# Fitting a nanobody to an oily patch among acidic residues

Burying hydrophobic side chains generally favors binding, while burying a charge without a partner is costly. This site on cytochrome C from Verrucomicrobiota mixes the two: V71, F72 and M76 form an oily helical surface, with acidic D75 among them and a glutamate-rich tail nearby. Structures and binding effects here are all computed, with nothing measured in the lab.

Target: MSKLTTIVALAWMMVGSTALVKADDTPLGKEMGAMNDAFKALSKETDPVKGAALAREAAEASLKGIPLTPVFITDMIPDPKEKAKAVADYRKMMAQAFIVFCDIETAFIDGKTEDVAKLVKDAKALKKEGHNKYIEEE

Starting nanobody: EVQLVESGGGLVQTGDSLRLSCAASGSISGLYVPAWFRQAPGKQRELVARVIGEDNIYYADFAKVRFTISRDTAKQTVYLQMSSLRPEDTAVYYCAVIYNYQLYWGQGTQVTVSS

Structure prediction before any mutation:
Amino acid sequence: MSKLTTIVALAWMMVGSTALVKADDTPLGKEMGAMNDAFKALSKETDPVKGAALAREAAEASLKGIPLTPVFITDMIPDPKEKAKAVADYRKMMAQAFIVFCDIETAFIDGKTEDVAKLVKDAKALKKEGHNKYIEEE
Amino acid sequence: EVQLVESGGGLVQTGDSLRLSCAASGSISGLYVPAWFRQAPGKQRELVARVIGEDNIYYADFAKVRFTISRDTAKQTVYLQMSSLRPEDTAVYYCAVIYNYQLYWGQGTQVTVSS
């Protein structure tokens, strides 16, 4: 598809609708889904090459999620000062997840399966903290 | 898919009480972040109350003393008990939930408080 065709389609949607993002395809939901799927898969993976690739996928999804503010923060924290602090804390937590996934990638590359198990536990703790603060996950 | 249906609105007098209900239908199991919003004529929609988990509850300042949010997880229903109603509480009240990173809205129910 040409770049011009893409620009025209976006402009058309903006003129005719206020709903530019589908309810089922939120950018954050997409990245969180990708991160969760890769994390679940790497938790069961024994092949270092495949495990490292899955850890990289999880890391990339968490990185892409950093600028994507959860609707809980945008829509359910009305005080501007508290909202700004929540955005900063969210970004910090996602960056911490990114770091852990990079460490998991390195542990797979080095063949250190015991380190992977410990780091997976660390990533689960970050997911639980985020769930308790800003979003619910399964 | 998630659908929310509000009920319990109506015309009441200053000082009256009113209980709003929001029934969730579809695939939602246990409301994760239920909330009530309201929009008065000419004003922006504003958060009234929300619940995280079992006991982390936020109330806007105007609601803190007079309104109570609660939920019945078994019925997938969220309530807003409003007491000591005032004319400035006149608004359309919206149920909302955050589920799977998305914000879902009900159609709204009108509450009108006469003097």

Residues are numbered sequentially along each chain, without an antibody numbering scheme. Mutations are always in the nanobody, and each variant is built from, and compared with, the best design so far.

## CDR3 and the target's helices

The first variant, L103->T, replaces a CDR3 leucine resting against the target's D75. The predicted effect is positive, and the mutation stays. The pose shifts and T103 hydrogen-bonds to D75, whose carboxylate probably prefers a hydroxyl to a hydrocarbon neighbor.

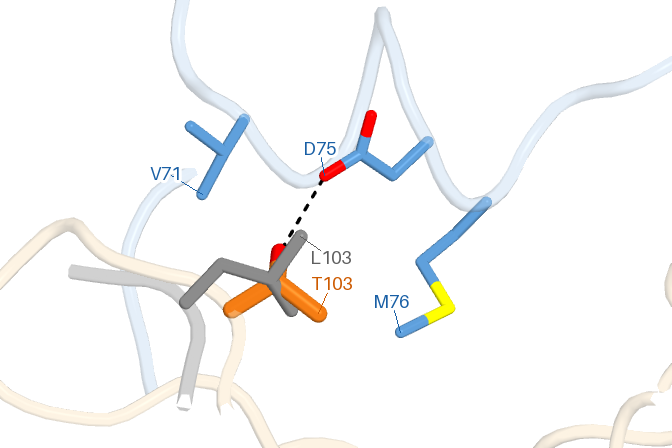
L103->T near target V71, D75 and M76, with the old side chain gray, the new one orange and target residues blue. In every panel, a dashed line is a polar contact in that particular model; the text goes by what most predictions agree on, which may be fewer bonds.

Y101->T removes a CDR3 ring that lies across target L28, G29, M32 and I135. Here the predicted effect is strongly negative. No reliable binding arrangement emerges, perhaps because threonine is too short to span that patch.

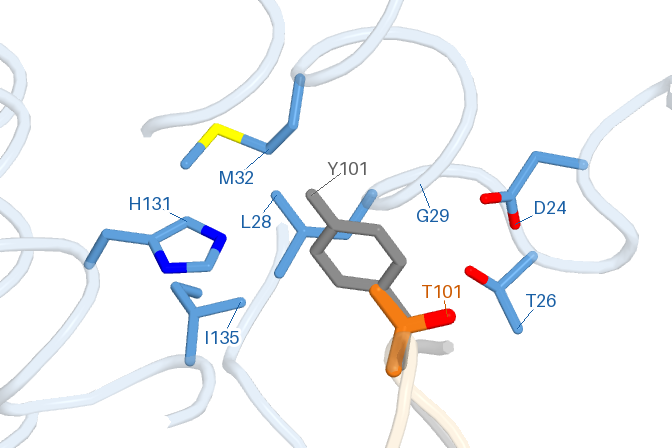
Y101->T, overlaid on the earlier pose, near target L28, G29, M32 and I135.

Y101->S puts serine in place of the same ring. This too has a large negative predicted effect and leaves the pose uncertain. A hydroxyl alone apparently cannot stand in for tyrosine.

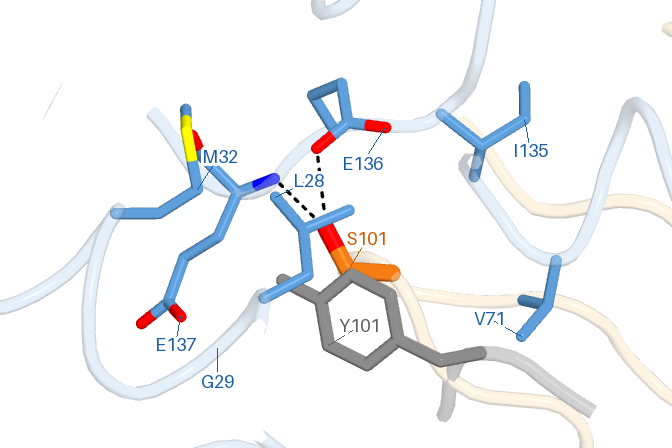
Y101->S near target L28, G29, M32 and I135.

## The loops around target F72

Next come V33->T and P34->L in CDR1, with I52->H in CDR2. V33 touches target F72 and M76, I52 touches F72, and P34 has no consistent contact. Their combined predicted effect is positive, so all three carry forward.

In a shifted pose, T33 keeps valine's partners and L34 still makes no lasting contact. H52 retains F72, meets target N132 and hydrogen-bonds to the backbone of target H131. The nanobody's L31 also gains packing and a backbone hydrogen bond with target E137, and its N56 bonds to the N132 backbone. The added polar contacts may explain the gain, though no single mutation can be credited.

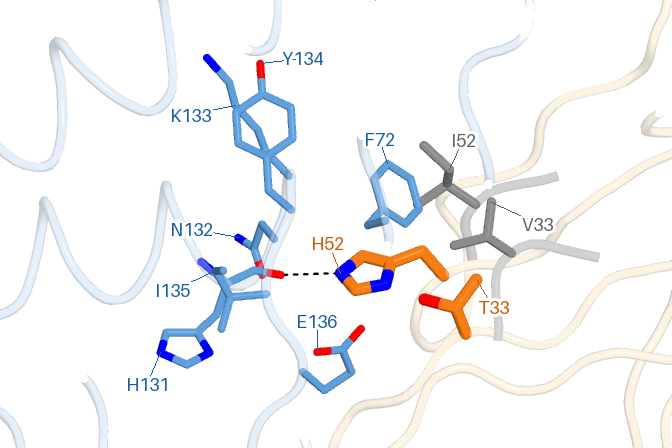
I52->H and V33->T near target F72, H131 and N132.

## CDR3 and the target's N-terminal region

Q102->L changes a CDR3 glutamine that now leans on target V21. The predicted effect is sharply negative, with no dependable pose. Leucine ought to suit a valine neighbor, so this contact does not explain the loss.

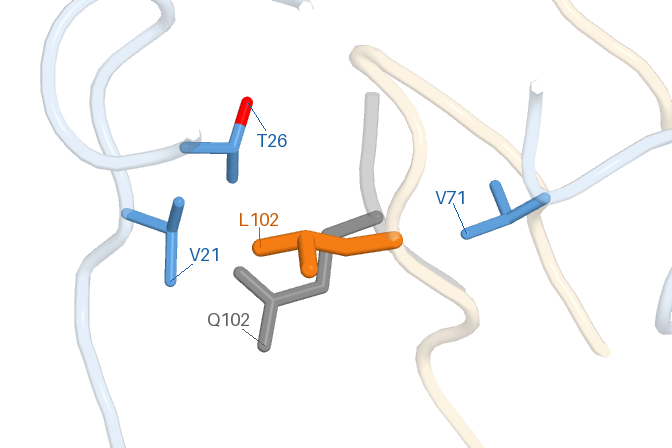
Q102->L, overlaid on the earlier pose, near target V21, T26 and V71.

Y101->I offers an aliphatic substitute for the tyrosine, which currently covers target T26, L28, G29 and M32. Its predicted effect is strongly negative, and the docking becomes uncertain. Taken with threonine and serine, this suggests the patch needs a broad, flat ring and that hydrophobicity alone falls short.

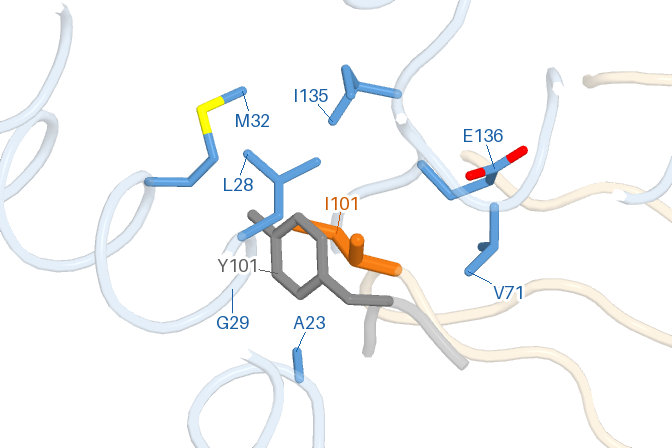
Y101->I near target L28, G29, M32 and I135.

## The target's central patch and tail

T33->V and H52->I restore two starting residues, alongside Q102->E. T33 contacts target F72 and M76, H52 contacts F72, H131 and N132, and Q102 contacts V21. Together they have a large negative predicted effect, without a trustworthy pose. Isoleucine cannot make histidine's hydrogen bond, and glutamate adds negative charge near an acidic site; either could contribute.

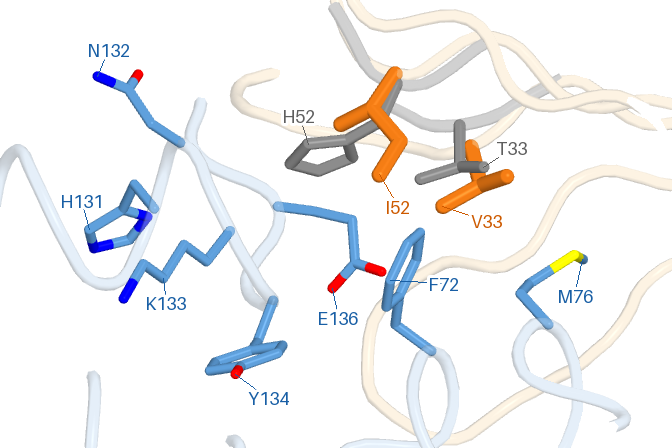
H52->I and T33->V, overlaid on the earlier pose, near target F72, M76, H131 and N132.

Y32->H alters a CDR1 tyrosine that only grazes target E136. The predicted effect is positive, and this becomes the best design so far. H32 nestles against E136 and E137 and hydrogen-bonds to E137. That closer polar fit seems to outweigh what is lost: the nanobody's L31 lets go of E137, and its L47 of target M76.

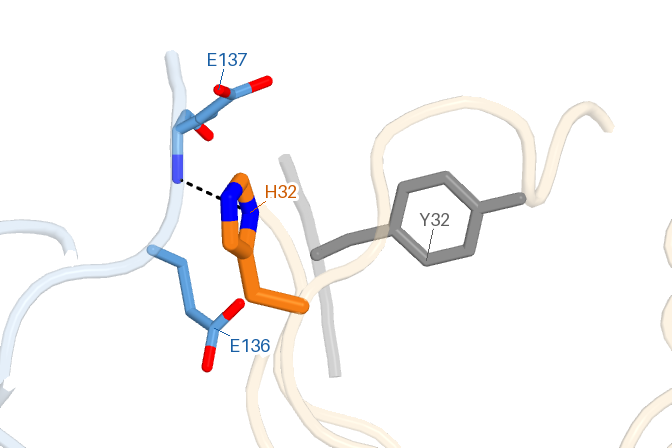
Y32->H beside target E136 and E137.

Y99->E changes a CDR3 residue with no persistent target contact. The predicted effect is roughly neutral, and the mutation is not kept. E99 just brushes target E136, while the nanobody's T33 loses its contact with M76. Position 99 may be too peripheral for the charge to matter much.

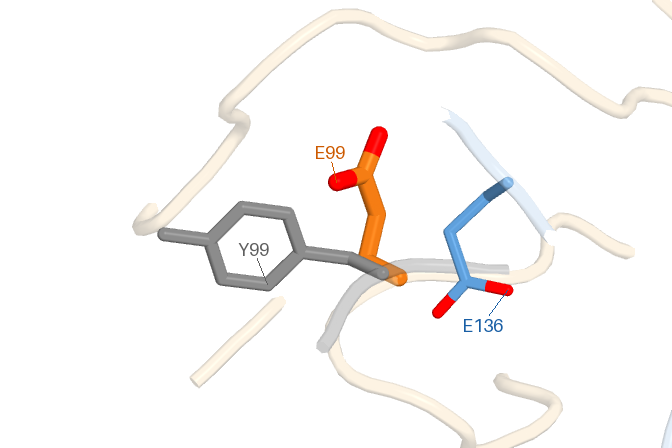
Y99->E beside target E136.

H32->Y, H52->I and T103->L bring back starting residues at three hydrogen-bonding positions: H32 bonds to target E137, H52 to the H131 and N132 backbone, and T103 to D75. The predicted effect is heavily negative, and no convincing complex forms. These bonds plausibly help hold the pose, although their shares cannot be separated.

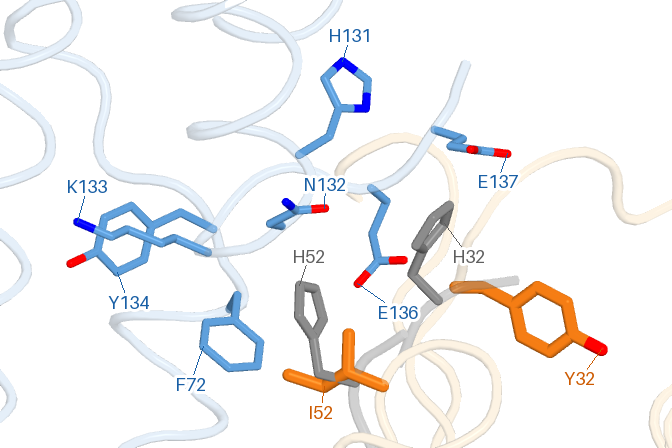
H52->I and H32->Y, overlaid on the earlier pose, near target F72, H131, N132 and E137.

## Around target M76

A96->M lengthens a CDR3 alanine that scarcely reaches target M76. The predicted effect comes out negative. M96 does pack against M76, and the nanobody's T103 gains contact with V71 but loses its hydrogen bond to D75. The extra packing appears not to repay that loss.

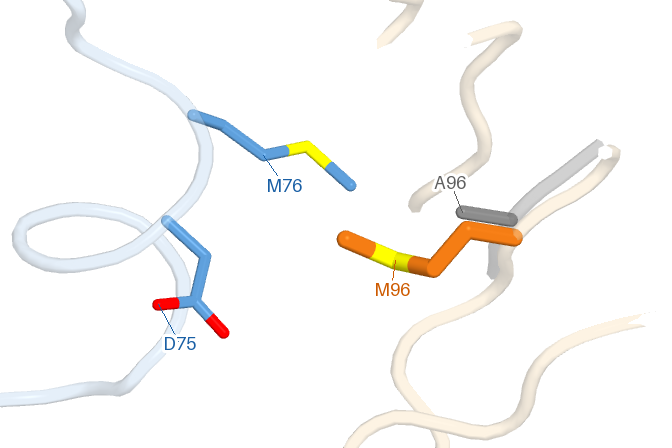
A96->M beside target D75 and M76.

T33->Y, H52->Y and I98->W enlarge three residues that touch target F72. T33 also meets M76, H52 bonds to the target backbone, and CDR3's I98 also covers V71 and M76. For this trio the predicted effect is strongly negative, and the pose is unresolved. Three larger aromatics may overcrowd the patch.

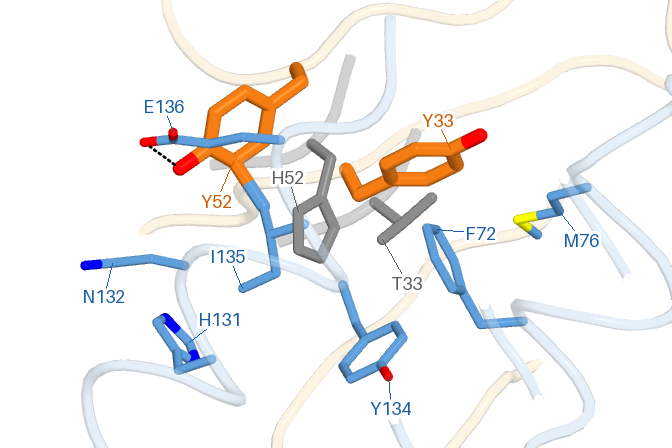
H52->Y and T33->Y near target F72, M76, H131 and N132.

I98->R, N100->H and T103->K all fall in CDR3. I98 sits on the oily patch, N100 skims target T26, and T103 bonds to D75. The result is a large negative predicted effect with no credible pose. Positive charge might seem suited to an acidic target, but arginine here could be stranded against hydrophobic residues, and the other two mutations may share the blame.

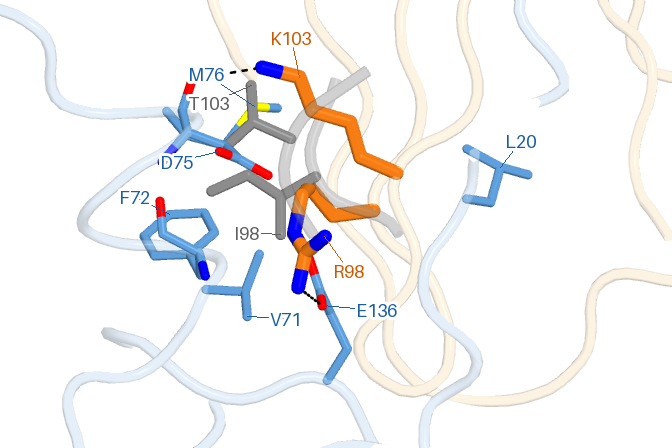
I98->R and T103->K near target V71, F72, D75 and M76.

I98->Y changes only the isoleucine contacting target V71, F72 and M76. Even alone, its predicted effect is severely negative, leaving the pose in doubt. Tyrosine, tryptophan and arginine are all larger than isoleucine, suggesting that space is limited here.

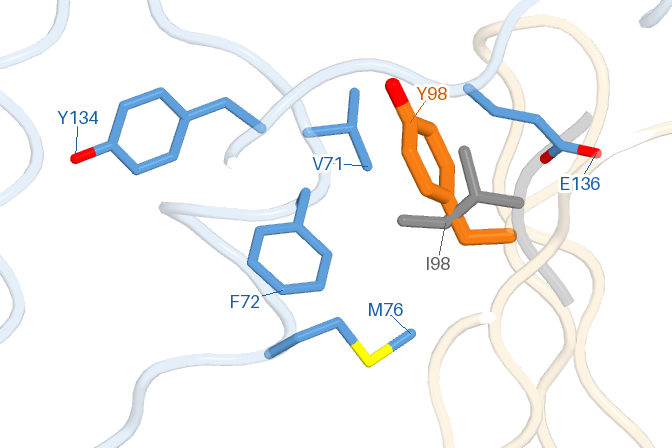
I98->Y near target V71, F72 and M76.

## The edges of the interface

L31->I, Y58->F and Y101->I touch each CDR in turn. L31 now has no stable contact, Y58 rests on target P78, and Y101 spans T26, L28, G29, M32 and I135. The predicted effect is strongly negative, with no well-defined pose. Y101->I was damaging alone in an earlier design and could account for this, so little is learned about the other two.

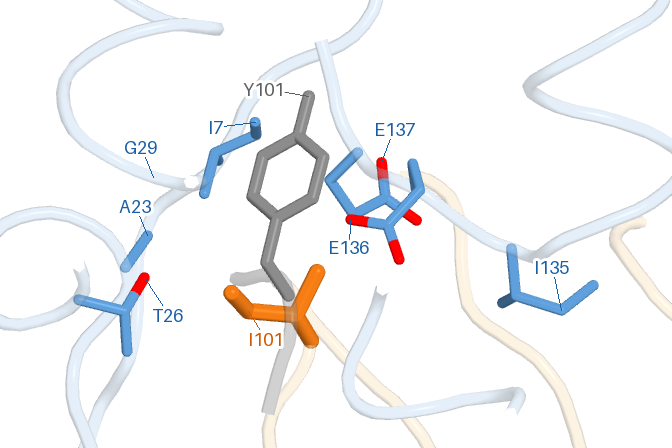
Y101->I near target T26, G29 and I135.

## What this target wants

The best design overall carries Y32->H, V33->T, P34->L, I52->H and L103->T. Relative to the start, the predicted effect is strongly positive, and the interface is modelled with confidence.

Final nanobody: EVQLVESGGGLVQTGDSLRLSCAASGSISGLHTLAWFRQAPGKQRELVARVHGEDNIYYADFAKVRFTISRDTAKQTVYLQMSSLRPEDTAVYYCAVIYNYQTYWGQGTQVTVSS

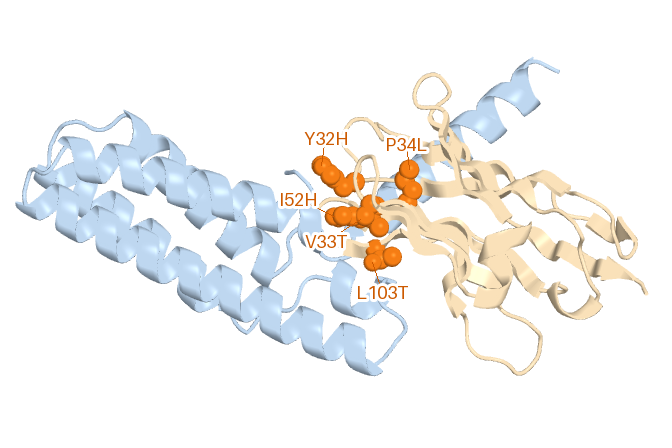
The final complex, with the target pale blue, the nanobody pale orange and the mutated side chains as orange spheres.

The predictions favor a snug hydrophobic center with hydrogen bonds around it. The nanobody's compact I98 covers target V71, F72 and M76, joined by T33 and by A35, F37 and R50, the last also bonding to the M76 backbone. Its L47 and Y58 meet target P78, though none of these last five positions was tested alone. A broad aromatic at 101 spans the patch around target G29 and M32.

At the rim, the predictions favor modest polar side chains: T103 for target D75, H32 for E137 and, on evidence from combined mutations, H52 for the H131 and N132 backbone. Glutamine is best kept at 102. They disfavor replacing Y101 with smaller residues, putting leucine at 102, enlarging I98, or adding bulk at 96 at the expense of the bond to D75.